# Mutations in a minibinder against YunG

The target is the bacterial protein YunG, or possibly one domain of it.

Target sequence: MPGTVPEFGERLSKAWSSDTSSKWSVERPALGQCSVSALVVQDVFGGELLKTRVGDDWHFYNQIDGRRFDLTAEQFEGAVSYDDLPASREDAFSDTSPEQYKALRAALEL

Starting binder sequence: SNQQRAAKLKGMNESQRREEFRRFINRIAHAAYRAIRAGSGATLEDFLADLERAMEPFLAYPELAAEFPRWREIFRRYVARRLN

Here is the predicted structure of the unmutated complex.
């Protein structure tokens, strides 16, 4: 049993590094982590990928058992307006390299 | 080394030193992350001592010394969370 999504979110946040995002820093470890994180969360829990517009960029997150989970919301200073648009894994991989995806899975021992 | 780092900083302007300061703290934070992931037995105090030792050359510049307590706290929280 993989545990709850929030519990996995704790493990996820500890796994973020410069290997999983080119925008990573000690003061903003979640920056640039949304697509790679949403992909791995979907790997573990299933469900759907969602997206919304934040500024000029797409922001990716998850819907699991009908509930929204944005485990990288901390990267934003203000509130996010969630459009809950359907996203594909291909959409998310446009912002995530295979190396970054593999690095996050390895850090989580998946 | 700290001697090599001090020499490098002396050749920089203030803007370059600020950039180097942030870059170096991030390198140390990432190294701490990797050590924790690898099963290091180091404590939070050990990582903080390492940070303070490595950053010593930067503290010769008053503007960086003034900012260091804030960055030390950012680093402390980052490492502490990952040790749990």
């Amino acid at each position: 049993m993989p545990g709850t999504v929030p519990e996995f979110g704790e493990r996820l946040s500890k796994a973020w590094s410069s290997d999983t995002s080119s925008k990573w820093s000690v003061e903003r470890p979640a920056l640039g982590q949304c697509s790679v994180s949403a992909l791995v969360v979907q790997d573990v829990f299933g469900g759907e990928l969602l997206k919304t517009r934040v500024g000029d960029d797409w922001h990716f997150y998850n819907q699991i058992d009908g509930r929204r989970f944005d485990l990288t919301a901390e990267q934003f200073e203000g509130a996010v307006s969630y459009d809950d648009l359907p996203a594909s894994r291909e959409d998310a991989f446009s912002d995530t390299s295979p190396e970054q995806y593999k690095a996050l899975r390895a850090a989580l021992e998946l | 080394s700290n001697q090599q780092r001090a020499a490098k900083l002396k050749g920089m302007n203030e803007s370059q030193r600020r950039e180097e300061f942030r870059r170096f703290i991030n390198r140390i934070a990432h190294a701490a992350y990797r050590a924790i992931r690898a099963g290091s037995g180091a404590t939070l105090e050990d990582f903080l001592a390492d940070l303070e030792r490595a950053m010593e050359p930067f503290l010769a510049y008053p503007e960086l010394a003034a900012e260091f307590p804030r960055w030390r706290e950012i680093f402390r929280r980052y490492v502490a969370r990952r040790l749990n």

Every structure here is predicted, and every effect comes from comparing predictions rather than from measurement.

1. This candidate carries histidine 30 to tryptophan and isoleucine 74 to phenylalanine, and is predicted to bind far worse than its parent, the best design so far (here the starting binder). In the parent, His30 on helix 2 lies against target Ser17, Ser18 and Trp24 and hydrogen-bonds to Ser18, while Ile74 on helix 4 touches target Val26 and Glu27. The candidate cannot be placed reliably on the target. The larger rings may not fit, but neither mutation can be blamed alone.

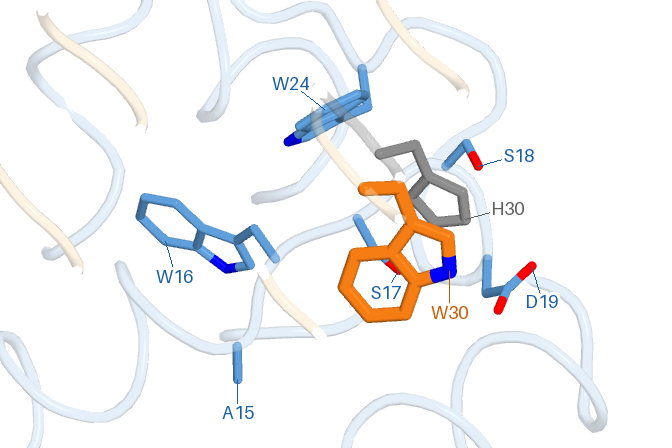
Histidine 30 to tryptophan near target Ser17, Ser18 and Trp24, with the old side chain gray, the new one orange and target residues blue. In every panel, a dashed line is a polar contact in that particular model; a bond that most other predictions lack is treated as absent in the text.

2. Following mutation of alanine 29 to valine, the complex shows greatly impaired predicted binding. Binder Ala29, on helix 2, rests its methyl group on target Val26. With valine no dependable binding arrangement emerges, which suggests too little room for a branched side chain.

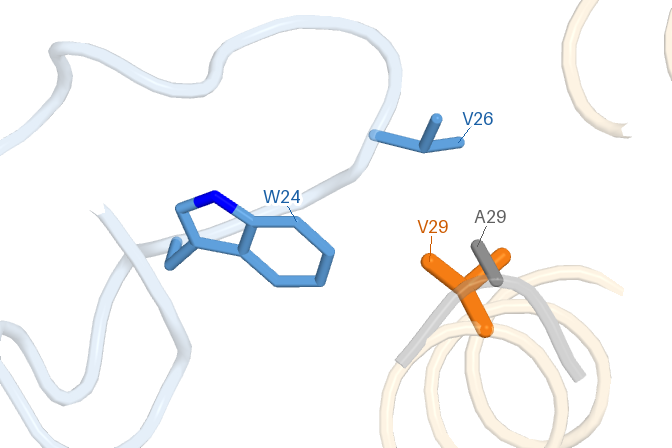
Alanine 29 to valine, beside target Trp24 and Val26.

3. In silico, the arginine 82 to leucine variant's affinity improves greatly over the parent's. Arg82, on binder helix 4, hydrogen-bonds to the backbone of target Ser13 and leans on Lys14. Leucine keeps only the Lys14 contact, and binder Arg81 loses its bonds to target Glu10 and Ser13. A plausible reason for the gain is that leucine covers the lysine's hydrocarbon stem without bringing a like charge near it. This candidate becomes the parent.

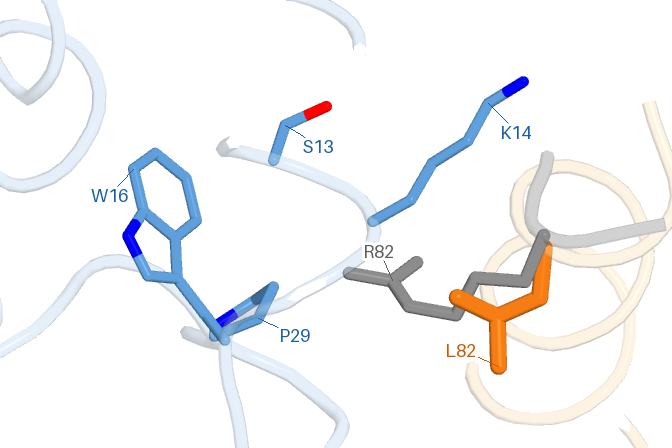
Arginine 82 to leucine, with target Ser13, Lys14, Trp16 and Pro29.

4. According to the prediction, the arginine 81 to glutamate variant binds far worse than the parent. In this parent, Arg81 on helix 4 forms a salt bridge with target Glu74. Glutamate instead lies against target Lys14, and the reversed charge probably turns an attraction to Glu74 into repulsion.

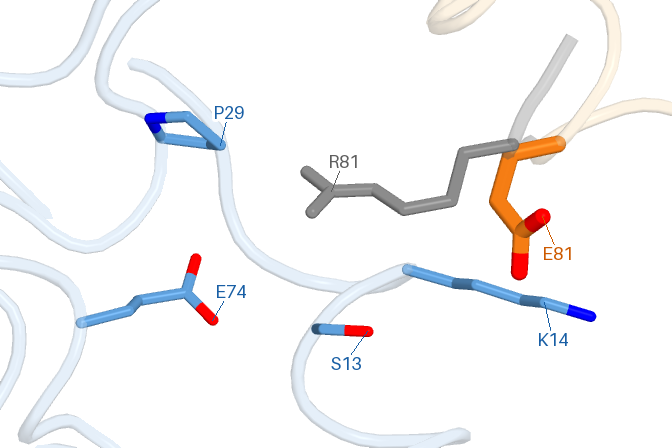
Arginine 81 to glutamate, with target Ser13, Lys14 and Glu74.

5. Mutating alanine 29 to leucine produces much looser predicted binding than the parent's. The alanine's contact with target Val26 gives way to a complex too uncertain to interpret. As with valine, crowding is the likely cause.

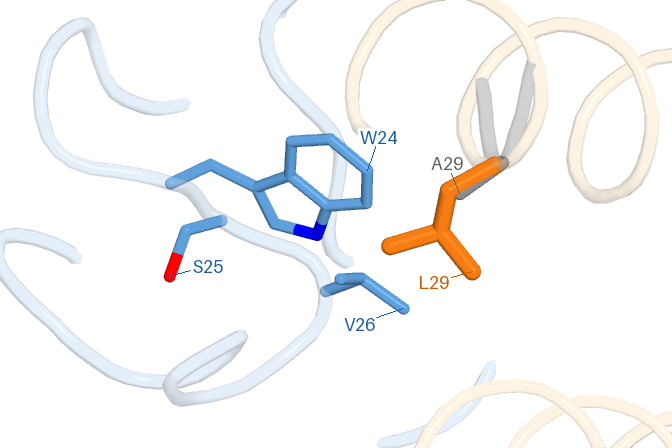
Alanine 29 to leucine, laid onto the parent's pose beside target Trp24, Ser25 and Val26.

6. Here the binder carries tryptophan 71 to lysine, and roughly matches the parent in predicted binding. Trp71 on binder helix 4 covers target Val26 and Glu27, whereas lysine makes a salt bridge to Glu27. The charge pair seems to offset the lost ring packing. The parent keeps its tryptophan.

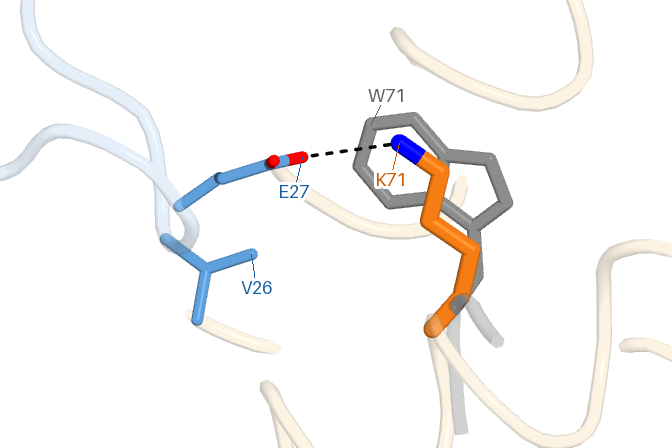
Tryptophan 71 to lysine, beside target Val26 and Glu27.

7. After mutation of histidine 30 to glutamine, the modelled complex shows improved binding. Glutamine retains the histidine's hydrogen bond to target Ser18 and its contact with Trp24, and adds hydrogen bonds to the Ser18 backbone and to Asp19. A flexible amide that both donates and accepts hydrogen bonds appears to suit this polar target loop. Gln30 joins Leu82 in the parent.

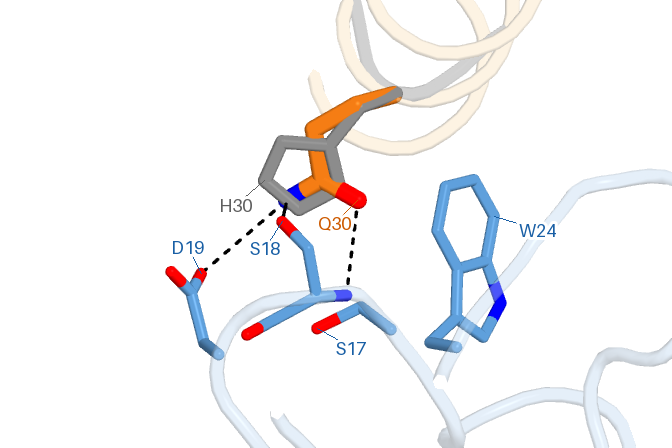
Histidine 30 to glutamine, with target Ser17, Ser18, Asp19 and Trp24.

8. With phenylalanine 24 to glutamine and glutamine 30 to asparagine, computed affinity declines relative to the parent. Binder position 24, on helix 2, makes no lasting target contact in either form. Asn30 still touches target Trp24 but loses the hydrogen bonds to Ser18 and Asp19, perhaps because it is shorter. Binder Tyr33 also leaves target Ala15, while Arg81 meets target Ser13. Removing Phe24 could affect the binder's own fold, so the causes cannot be separated.

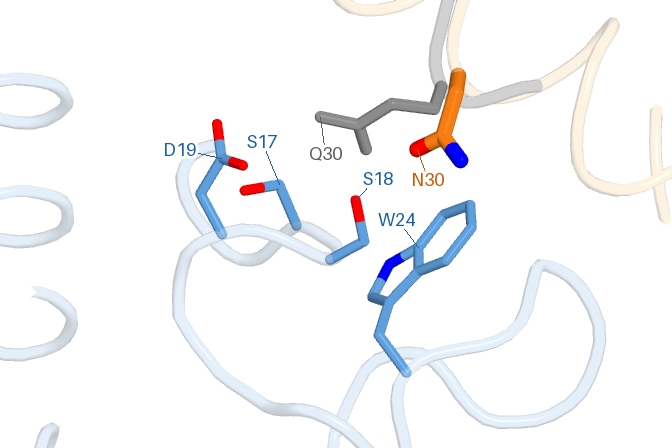
Glutamine 30 to asparagine, with target Ser17, Ser18, Asp19 and Trp24.

9. The leucine 82 to valine variant is predicted to bind worse than the parent. Leucine lies against target Lys14, which the shorter valine only grazes. Binder Tyr78 gains contacts with target Trp16 and Pro29, and Arg81 with target Ser13, but these apparently do not make up for the lost reach.

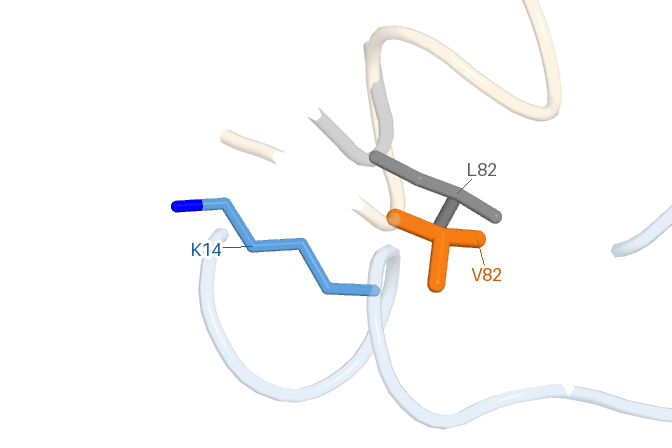
Leucine 82 to valine, beside target Lys14.

10. Arginine 81 to glutamate, now in the parent containing Gln30, gives looser computed binding. Here the arginine only brushes target Ser13 and Lys14, and glutamate only brushes Lys14, so direct contacts do not explain the result. Longer-range repulsion from target Glu74 is a possibility.

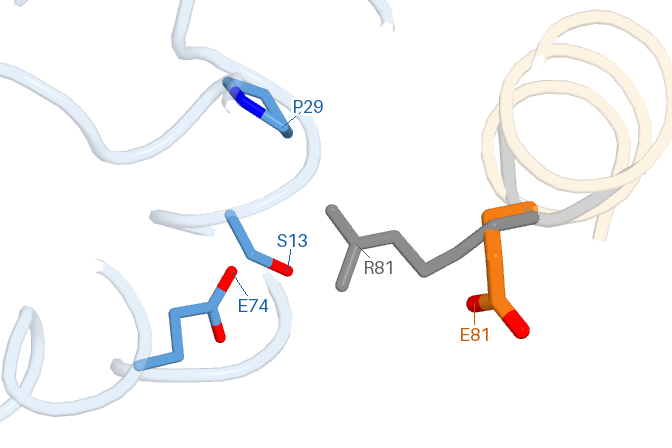
Arginine 81 to glutamate, with target Ser13, Pro29 and Glu74.

11. This candidate carries serine 15 to glutamate and tyrosine 33 to glutamine, both on helix 2, and outperforms the parent in predicted binding. Neither residue at binder position 15 touches the target consistently. Tyr33 rests on target Ala15 and Ser17 and hydrogen-bonds to the Ala15 backbone, whereas Gln33 bonds to the backbone of target Lys14 and Trp16. Elsewhere, binder Asn26 and Tyr78 gain contacts with target Trp24 and Pro29, respectively, and Arg81 regains its salt bridge to target Glu74. Binder Gln30 and Arg34 release target Asp19, and Arg37 loses its hydrogen bond to target Ala107. The amide's fit to the target backbone may explain the gain, but neither mutation is tested alone. Both pass into the parent.

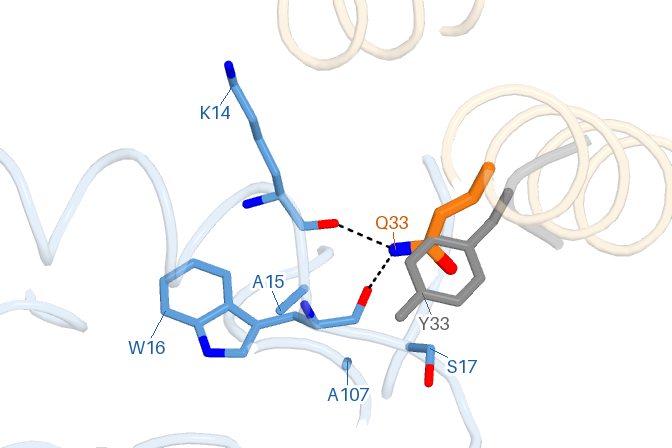
Tyrosine 33 to glutamine, with target Lys14, Ala15, Trp16 and Ser17.

12. Following mutation of tyrosine 78 to isoleucine, predicted binding is severely impaired. On binder helix 4, the tyrosine spans target Trp24, Val26 and Pro29, but isoleucine misses Trp24. Helix 2 contacts also shift, with binder Ala29 moving from target Val26 to Trp24. This nonpolar patch seems to favor a broad, flat ring.

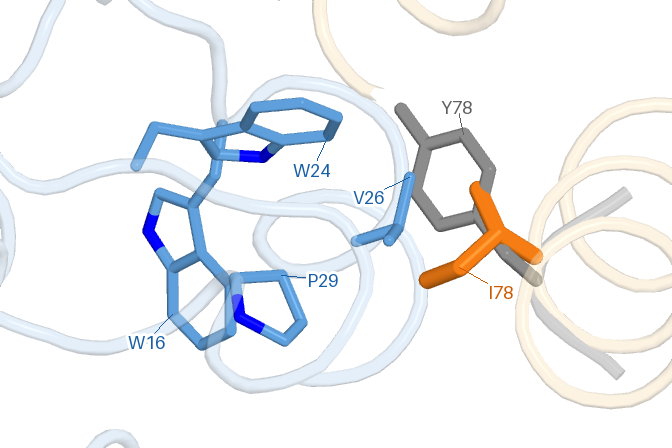
Tyrosine 78 to isoleucine, among target Trp16, Trp24, Val26 and Pro29.

13. In silico, combining tyrosine 78 to phenylalanine with arginine 81 to glutamate lowers affinity relative to the parent. Binder Phe78 keeps target Trp24 and Val26 but loses Pro29, while Glu81 gives up the salt bridge to target Glu74 and scarcely reaches Lys14. The decline agrees with the earlier charge reversals, though the missing hydroxyl may contribute.

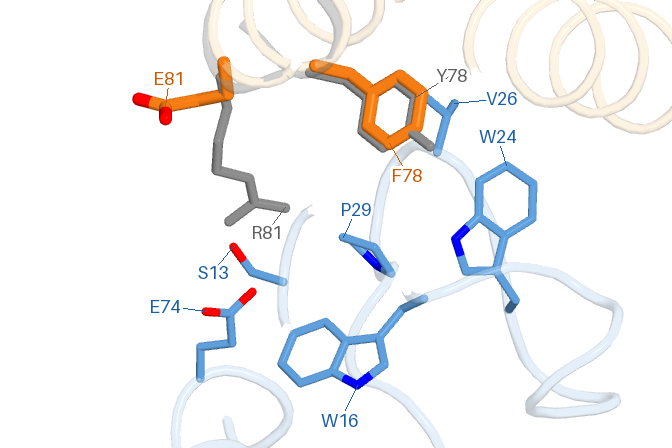
Tyrosine 78 to phenylalanine and arginine 81 to glutamate, with target Trp24, Val26, Pro29 and Glu74.

14. According to the prediction, the variant with arginine 37 to asparagine and tyrosine 78 to phenylalanine binds worse than the parent. Arg37 on binder helix 2 skims target Lys14, Ala15 and Ala107, and asparagine skims only Lys14. Phe78 preserves the tyrosine's packing, but binder Gln30 loses its bond to the target Ser18 backbone. These small changes do not single out either mutation.

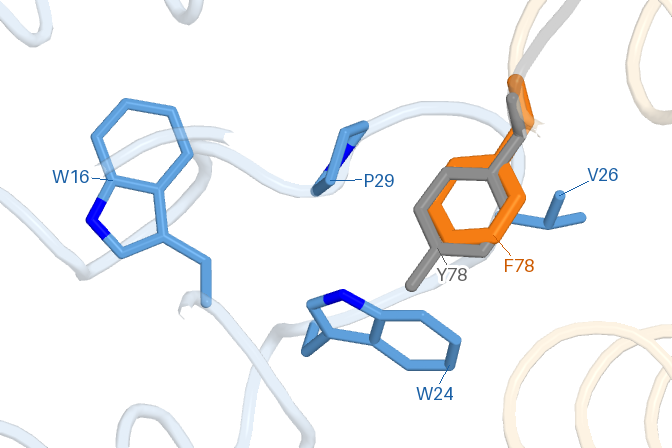
Tyrosine 78 to phenylalanine, among target Trp16, Trp24, Val26 and Pro29.

15. Alanine 29 to leucine, repeated in the current parent, produces much looser modelled binding. This time leucine is placed against target Trp24 as well as Val26. However, binder Gln30 loses its bond to the target Ser18 backbone, binder Ile74 leaves target Glu27, and Arg81 switches from target Glu74 to Glu10. The added bulk probably disturbs the surrounding fit, despite a new hydrogen bond from binder Tyr78 to target Trp24.

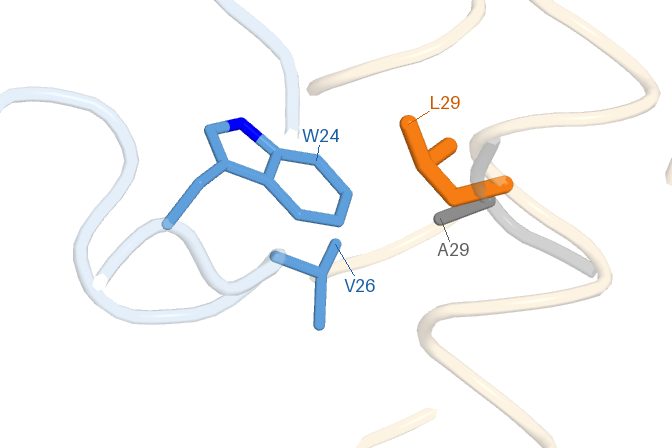
Alanine 29 to leucine, beside target Trp24 and Val26.

16. Here the binder carries isoleucine 74 to valine and tyrosine 78 to phenylalanine, and underperforms the parent in predicted binding. Val74 still meets target Val26 and Glu27, while Phe78 keeps target Trp24 and Val26 but loses Pro29. Trimming both side chains may loosen the packing, though their separate effects are unknown.

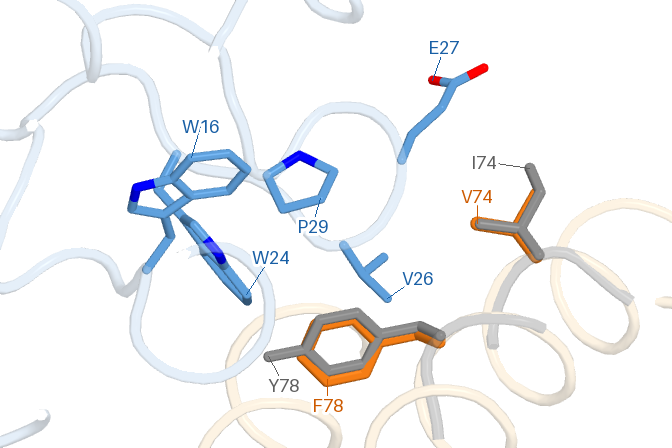
Isoleucine 74 to valine and tyrosine 78 to phenylalanine, with target Trp24, Val26, Glu27 and Pro29.

The best design overall is candidate 11, which is predicted to bind far better than the start and has a confidently modelled interface. It carries serine 15 to glutamate, histidine 30 to glutamine, tyrosine 33 to glutamine and arginine 82 to leucine.

Final binder sequence: SNQQRAAKLKGMNEEQRREEFRRFINRIAQAAQRAIRAGSGATLEDFLADLERAMEPFLAYPELAAEFPRWREIFRRYVARLLN

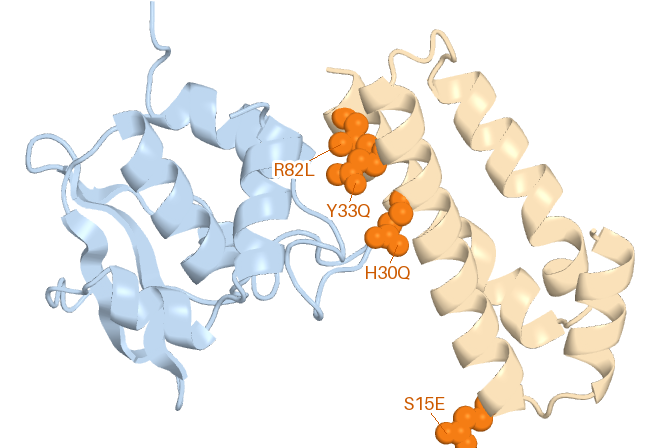
The final complex, with the target pale blue, the binder pale orange and side chains that differ from the start as orange spheres.

The predictions favor a binder whose helices 2 and 4 fit closely around the target loop from Trp24 to Pro29. Binder position 29 should stay as small as alanine, since valine and leucine are both heavily penalized. Position 78 favors tyrosine: isoleucine is much poorer, and every phenylalanine candidate declines, although each carries another mutation. Binder Asn26 and Ile74 also hold this loop, Arg70 pairs with target Glu27, and position 71 accepts tryptophan or lysine.

Along target Lys14 to Ser18, the predictions favor glutamine's long amide at binder position 30 and probably at 33, where it is tested only alongside Glu15. Candidates with tryptophan or asparagine at 30 fare worse, again with a second mutation present. Binder position 82 favors a nonpolar side chain long enough to cover target Lys14, with leucine ahead of both valine and arginine. At binder position 81, near target Glu74, the predictions favor keeping arginine and avoiding glutamate.